How does a small antibody domain grip a surface where charged side chains, greasy ones and exposed backbone lie side by side? Every polar group it covers gives up water and needs a partner in return, and every nonpolar one needs a close fit. Here that problem is posed by a bacterial mRNA interferase, and the binder is a nanobody of 123 residues.

Target sequence: MVIRKGSLYWVDFSPAKGSDPMGKRPGLVLQNDLLNDSKLNTVIVAAITSTMKFGELPGNVSLHKGEANLPRPSVINMTQIKTVDKRSLKEKIGTLSKDRMAQVHDGLNLIMDLSESLC

Starting nanobody: QVQLVETGGGLVQPGGSLRLSCTASGFIFRLYVMNWVRQAPGKGLEWLSGIAPVTGRTYYVDSVKGRFTISRDNAKNTLYLQMNSLQPDDTAVYFCARARGFDGRDVGAFPYWGQGTQVTVSS

A model of the two together, with the target as the first chain:
């Protein structure tokens, strides 16, 4: 399976870590493709939820049903960025548009405060 | 509660310019993407432009790119739209709007709107 930044995968976020009520959930690959194609065993993803109230949080991006082949209306949760084993990525769902990735990048800049010079 | 109040509309001649303002309250303005949307007479809502809070990255629909400039002043909680080279088909009610989060362009899903300001471009 080829892992690409901007693509969505079904992800097992909590494999074998005691009781996990979540199961597989969609995740957006944020890691750049030089690292995705490397020997690293891990990948950086943002969790995606169908709990639409999280769309109100600053930095988060809401997606329509069917967008990028998602089965439900969804939210990319920019405060749930996680490192997972590449083997936790299961089936590919789809790929976000360039416009959506621009929104995701704006959310990352907000959450991590990357673009402003702050004291 | 979220409030958005637009000002600066009016009557202008073709080729003219206007600057719209939107004063925001009831949320932390500097954390959100802000948008301009218009509704021409007898037509649906049209997303025009958005501006990101941290980077200041701007987004435009093709029909206004190069003529309209979105900007913001986070210290004054104010969003702006500079409209140049106005044409009669720019006649519309112009709204300031905020999406739920950082998703823009889907005006049907925007929960927060101002009351709008009328712009009329006529000889």
């Amino acid at each position: 399976m080829v892992i690409r930044k901007g693509s969505l995968y079904w992800v097992d976020f909590s494999p074998a870590k005691g009781s996990d009520p979540m199961g597989k959930r969609p995740g957006l690959v944020l890691q750049n493709d030089l690292l995705n194609d490397s020997k690293l065993n891990t990948v950086i993803v943002a969790a995606i939820t169908s709990t639409m109230k999280f769309g109100e949080l600053p930095g988060n991006v809401s997606l329509h049903k069917g967008e990028a082949n998602l089965p439900r209306p969804s939210v990319i949760n920019m405060t749930q960025i996680k490192t997972v084993d590449k083997r936790s990525l299961k089936e590919k769902i789809g790929t976000l548009s360039k416009d959506r990735m621009a929104q995701v990048h704006d959310g990352l800049n907000l959450i991590m405060d990357l673009s402003e010079s702050l004291c | 509660q979220v409030q958005l109040v637009e000002t600066g509309g009016g009557l202008v001649q073709p080729g003219g310019s206007l600057r719209l303002s939107c004063t925001a309250s009831g949320f932390i303005f500097r954390l959100y993407v802000m948008n301009w949307v218009r509704q021409a007479p007898g037509k649906g809502l049209e997303w025009l432009s958005g501006i990101a809070p941290v980077t200041g990255r701007t987004y435009y629909v093709d029909s206004v790119k190069g003529r309209f400039t979105i900007s913001r002043d986070n210290a004054k909680n104010t969003l702006y739209l500079q409209m140049n080279s106005l044409q009669p088909d720019d006649t519309a009610v112009y709204f300031c709007a905020r999406a739920r989060g950082f998703d823009g362009r889907d005006v049907g899903a925007f929960p927060y709107w101002g009351q709008g300001t009328q712009v009329t471009v006529s000889s």

Every structure and outcome here is a prediction, with no binding experiment behind it. Residues are numbered sequentially along each chain, not by an antibody scheme. Mutations are always in the binder, whose binding loops are CDR1, CDR2 and CDR3. Each design is made from, and compared with, the best so far, called the reference. The first reference is the starting nanobody, which cannot be placed reliably on the target.

Would R100L, which trades a CDR3 arginine with no known contacts for leucine, count as an affinity-maturing change?

Prediction: No, it erodes modelled affinity. The binding mode remains uncertain, so contacts cannot explain the loss.

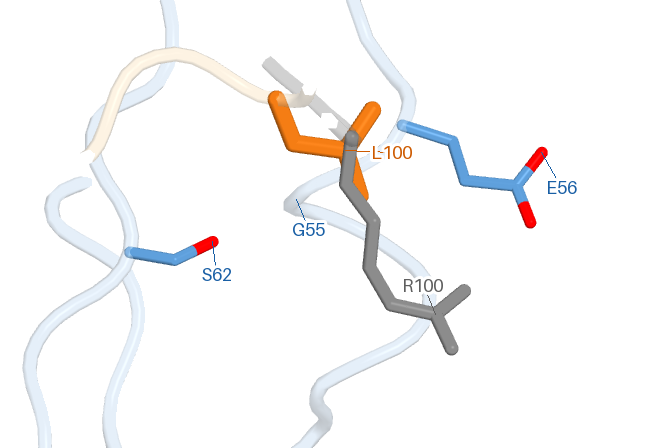
R100L beside target G55, E56 and S62, with the old side chain gray, the new one orange and target residues blue. Here and below, any dashes link polar atoms that lie close in one sampled model; the discussion ignores those that don't recur across predictions.

Is Y112K a gain-of-affinity substitution? It replaces a CDR3 tyrosine, also without established partners, with a flexible, positive lysine.

Prediction: No, it reduces predicted affinity. The ring may help support the loop, but there is no dependable complex to check this against.

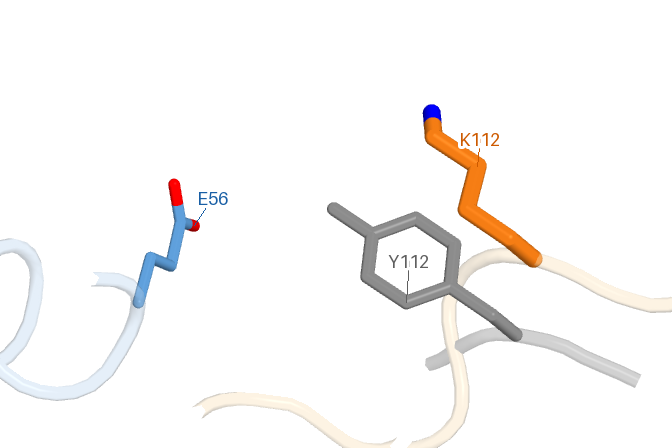
Y112K near target E56.

Is R105H expected to strengthen or weaken binding? Another CDR3 arginine with undetermined contacts becomes a shorter, mostly neutral histidine.

Prediction: It is expected to weaken it. The nanobody still finds no settled position, and the cause stays open.

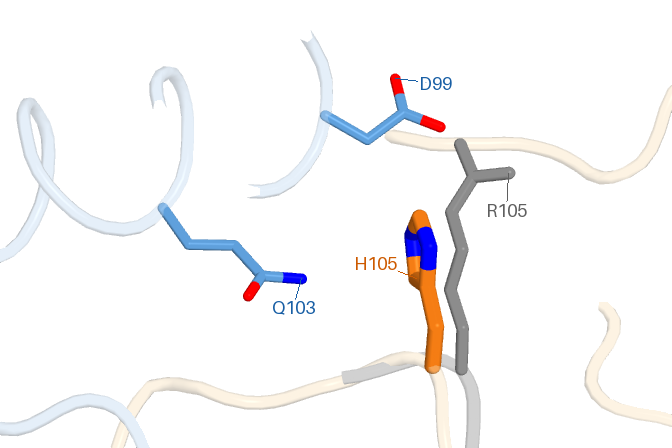
R105H near target D99 and Q103.

Does V54Q strengthen or weaken the complex? Polar glutamine replaces a CDR2 valine whose neighbors on the target are unknown.

Prediction: It does neither. Computed binding is about the same and the placement is still unclear, so the starting nanobody remains the reference.

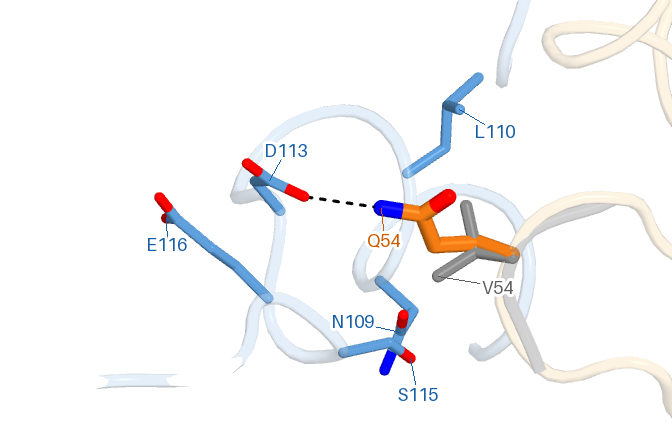
V54Q with target N109, L110, D113, S115 and E116.

Should you worry that Y32G might wreck binding? It removes the whole side chain of a CDR1 tyrosine that has no assigned contacts.

Prediction: Yes, binding is predicted to worsen. No reliable complex emerges, though losing the ring or loosening the loop could plausibly be responsible.

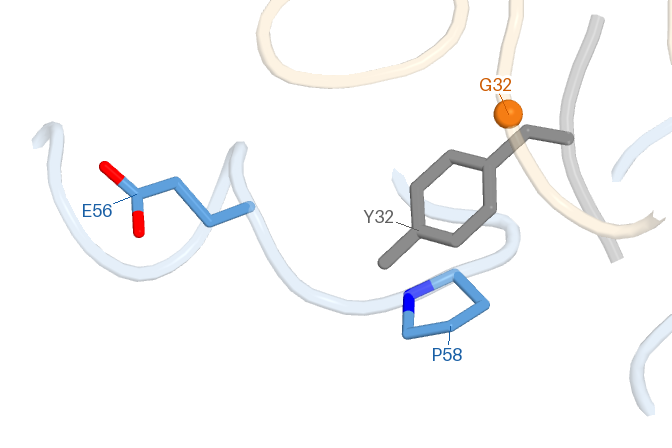
Y32G beside target E56 and P58.

Which direction does binding move with F102M? A rigid CDR3 phenylalanine, its contacts unknown, becomes a flexible but still nonpolar methionine.

Prediction: Upward, and this design becomes the reference. The modelled complex is now well defined. Binder M102 lies against target G59, N60 and V61 on one side and helix residues Q103, D106 and G107 on the other, while its backbone hydrogen-bonds to that of target N60. Methionine probably bends into a space that suits a flat ring poorly.

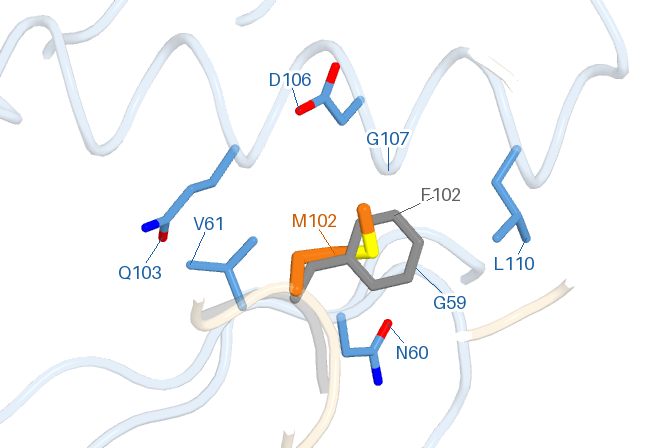
F102M among target G59, N60, V61, Q103, D106, G107 and L110.

Would R57E mature affinity? In the reference, this CDR2 arginine rests on target A102 and forms a salt bridge with target D106.

Prediction: No, it erodes computed affinity severely, and the binding mode becomes uncertain. Reversing the charge likely turns attraction to the target aspartate into repulsion.

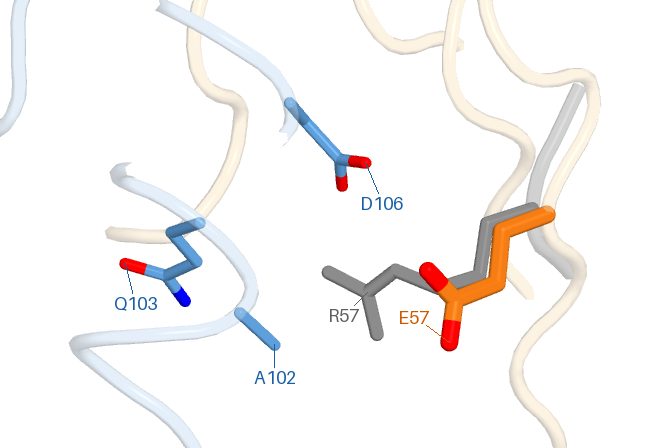
R57E laid onto the earlier design's pose, with target A102, Q103 and D106.

Is G101Y a gain-of-affinity substitution? This CDR3 glycine makes a backbone-to-backbone hydrogen bond with target G55.

Prediction: No, predicted affinity falls sharply, and the nanobody loses its defined placement. Where two backbones approach so closely there may be no room for tyrosine, or the loop may need a bend that glycine adopts more easily.

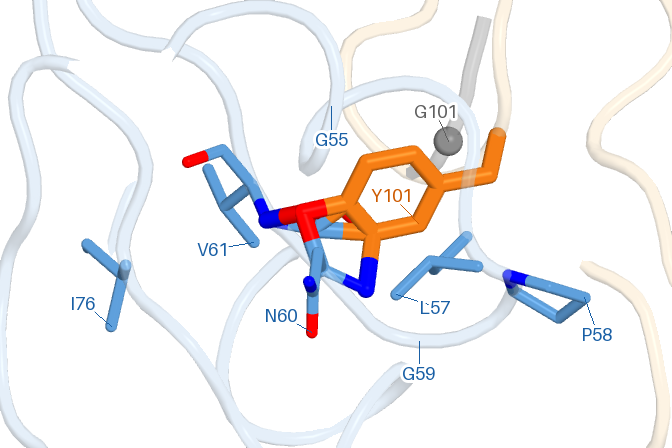
G101Y with target G55, L57, P58, G59, N60, V61 and I76.

Is Y32F+A52S+M102F predicted to strengthen or weaken binding? Binder Y32 touches target P58, A52 in CDR2 touches target D106, and M102 sits between the target's loop and helix.

Prediction: It is predicted to weaken it greatly, leaving no trustworthy arrangement. The return to phenylalanine at binder position 102 is the natural suspect, since it undoes the earlier gain, but the other two mutations may contribute.

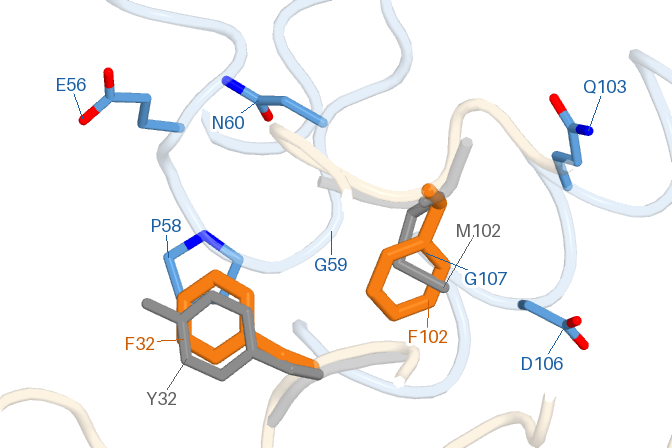
M102F and Y32F with target E56, P58, G59, N60, Q103, D106 and G107.

Does R100L+D103N+R105G, which removes three charges from CDR3, strengthen or weaken the complex? Binder R100 lies against target G55 and E56 and hydrogen-bonds to the backbone of target M52. Binder D103 touches target S62, bonds to its backbone and forms a salt bridge with target R100. Binder R105 pairs with target D99.

Prediction: It strengthens the modelled complex, and all three mutations pass into the reference. Binder L100 still meets target G55 and E56, and binder N103 keeps the hydrogen bond to target S62 while also touching V61. Binder G105 has no lasting partner, but neighboring G104 gains a backbone hydrogen bond to target Q103.

Both salt bridges are gone, so perhaps they were worth less than a loop that can settle more closely. No single mutation can take the credit. Notice that R100L alone was unfavorable in the starting nanobody: either its effect depends on context or its companions outweigh it.

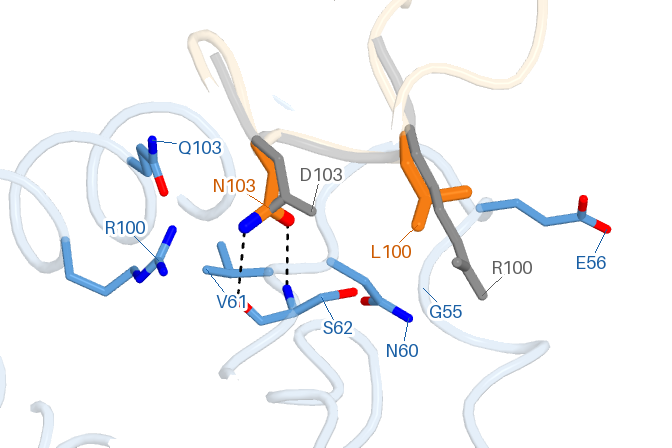
D103N and R100L with target G55, E56, N60, V61, S62, R100 and Q103.

Is there reason to fear that R57Y+N103S+D106G might wreck binding? Binder R57 contacts target A102 and pairs with target D106, and binder N103 engages target V61 and S62. The binder's own D106, in CDR3, only grazes target H64.

Prediction: Yes, binding is expected to be far worse, and no clear complex remains. Losing the arginine's salt bridge would fit the result for R57E, although the two CDR3 mutations could also matter.

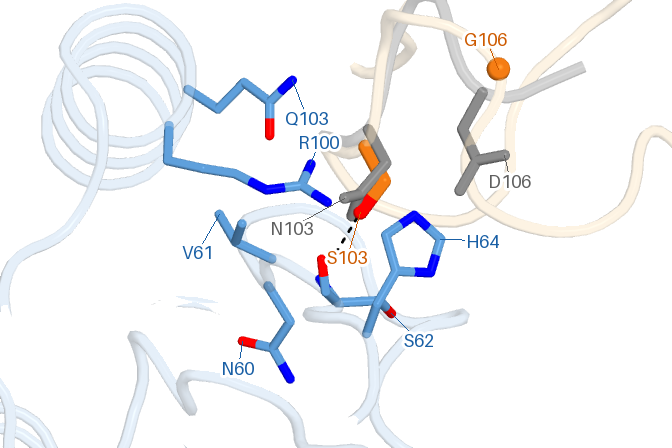
N103S and D106G with target N60, V61, S62, H64, R100 and Q103.

Which direction does binding move with M102Q? The methionine currently touches target G59, N60, V61, D106 and G107, and glutamine offers similar length with a polar tip.

Prediction: Steeply downward, even though the modelled contacts change little. Binder Q102 keeps the backbone bond to target N60 and most of the same neighbors, exchanging target D106 for Q103, while binder T55 comes to rest on target D106. The likely cost is burying an amide without hydrogen-bond partners to replace water. Touching similar residues need not mean suiting them.

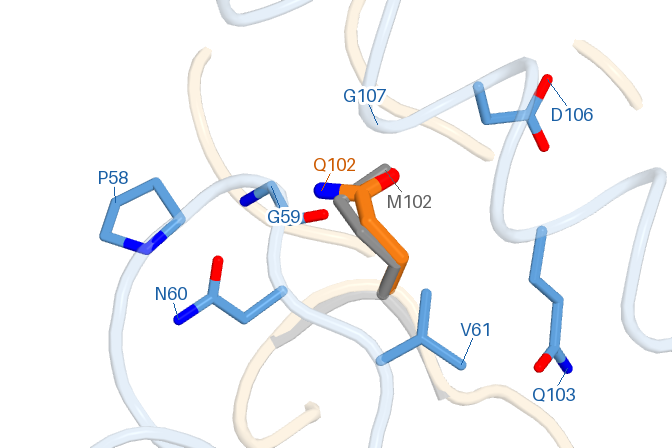
M102Q among target P58, G59, N60, V61, Q103, D106 and G107.

Would A109F be considered affinity-maturing? This CDR3 alanine makes no persistent contact with the target, and phenylalanine is much bulkier.

Prediction: Yes, it matures predicted affinity and joins the reference. Binder F109 reaches target S62, L63 and H64. Elsewhere, binder M102 regains contact with target Q103, and binder D106 forms a salt bridge with target R100. The ring seems to cover surface that alanine cannot reach, which may also steady the rest of CDR3.

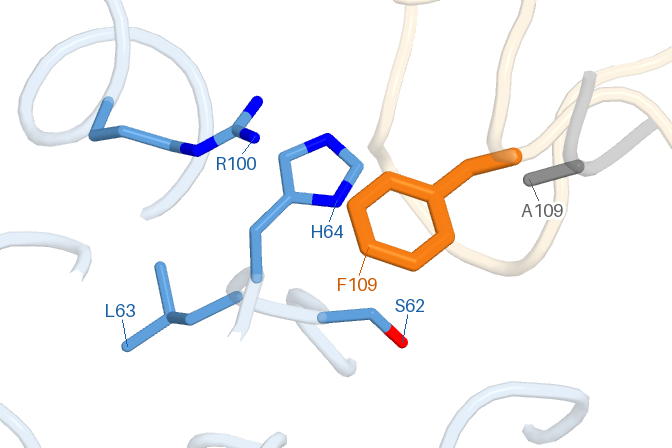
A109F beside target S62, L63, H64 and R100.

Is P53L a gain-of-affinity substitution? This CDR2 proline sits against target L110, and leucine is larger and more flexible.

Prediction: No, it reduces computed affinity. Binder L53 merely brushes target L118, and binder T55 loses its contact with target N109, although binder Y59 gains a hydrogen bond to target D106. Proline probably holds CDR2 in a shape that matches the helix.

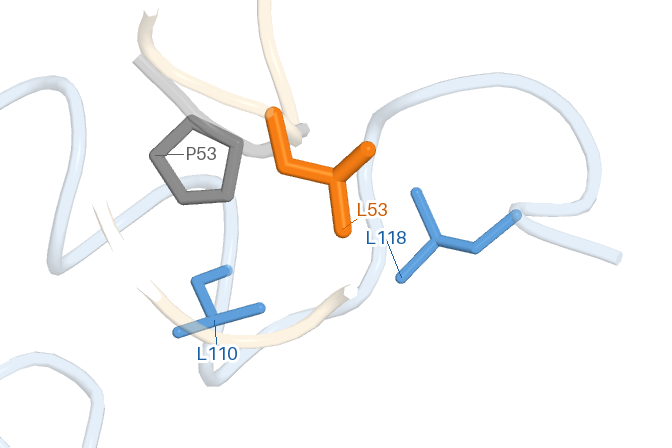
P53L near target L110 and L118.

Is Y32F on its own predicted to strengthen or weaken binding? The CDR1 tyrosine leans on target P58, and the mutation removes only its hydroxyl.

Prediction: Neither; predicted binding stays about the same, and the reference keeps tyrosine. Binder F32 also leans on target P58, suggesting that the ring is what counts. That agrees with the loss for Y32G and makes Y32F a less likely cause of the drop with Y32F+A52S+M102F.

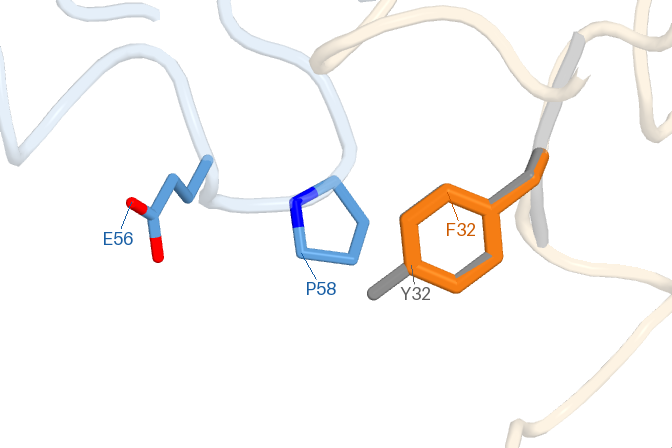
Y32F beside target E56 and P58.

Does M102G strengthen or weaken the complex? It deletes the side chain of the residue nestled among target G59, N60, V61, Q103, D106 and G107.

Prediction: It weakens the modelled complex. Binder G102 retains only the backbone bond to target N60, so lost packing is the probable cause. The penalty is milder than for glutamine, hinting that an empty space costs less than a buried polar group, though the two designs have different references.

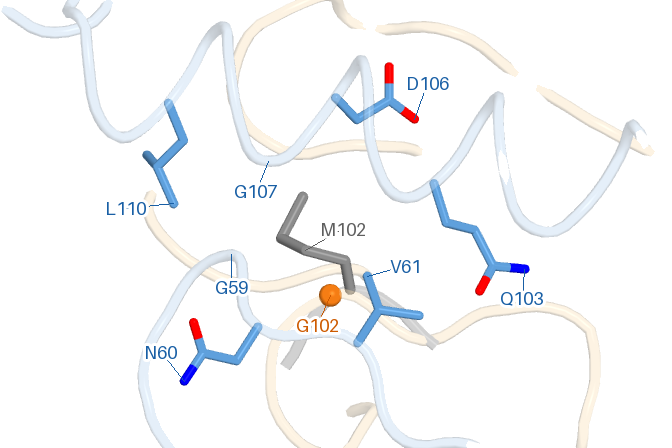
M102G among target G59, N60, V61, Q103, D106, G107 and L110.

The best design overall carries R100L+F102M+D103N+R105G+A109F. It is predicted to bind far better than the starting nanobody, and its interface is modelled with confidence.

Final nanobody: QVQLVETGGGLVQPGGSLRLSCTASGFIFRLYVMNWVRQAPGKGLEWLSGIAPVTGRTYYVDSVKGRFTISRDNAKNTLYLQMNSLQPDDTAVYFCARALGMNGGDVGFFPYWGQGTQVTVSS

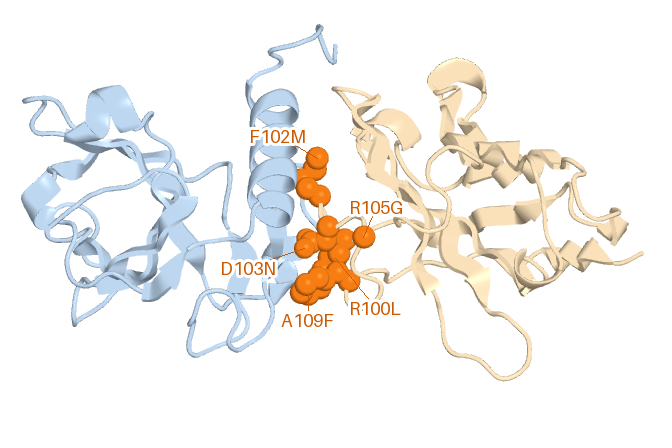
The whole final complex, with the target pale blue, the binder pale orange and side chains that differ from the start as orange spheres.

What, then, does this target want from a binder? The predictions favor a CDR3 that lies backbone to backbone with target G55 and N60 and places a flexible, nonpolar methionine at binder position 102, between the target's loop and helix. They favor glycine just before it at 101, and phenylalanine at 109 to cover target S62, L63 and H64. Binder L100, N103 and G105 are favored as a set. Alongside them, binder G104 bonds to target Q103, and binder D106 engages target H64 and R100.

Along the target helix, the predictions favor a positive arginine at binder position 57 facing target D106, which binder A52 and T55 also contact. Proline at binder position 53 joins binder V54 and L31 around target L110. At binder position 32, either tyrosine or phenylalanine supplies a ring for target P58.

The changes to avoid, on these predictions, are a rigid ring, a polar amide or no side chain at binder position 102, bulk at 101, a negative charge at 57, leucine in place of proline at 53, and loss of the ring at 32.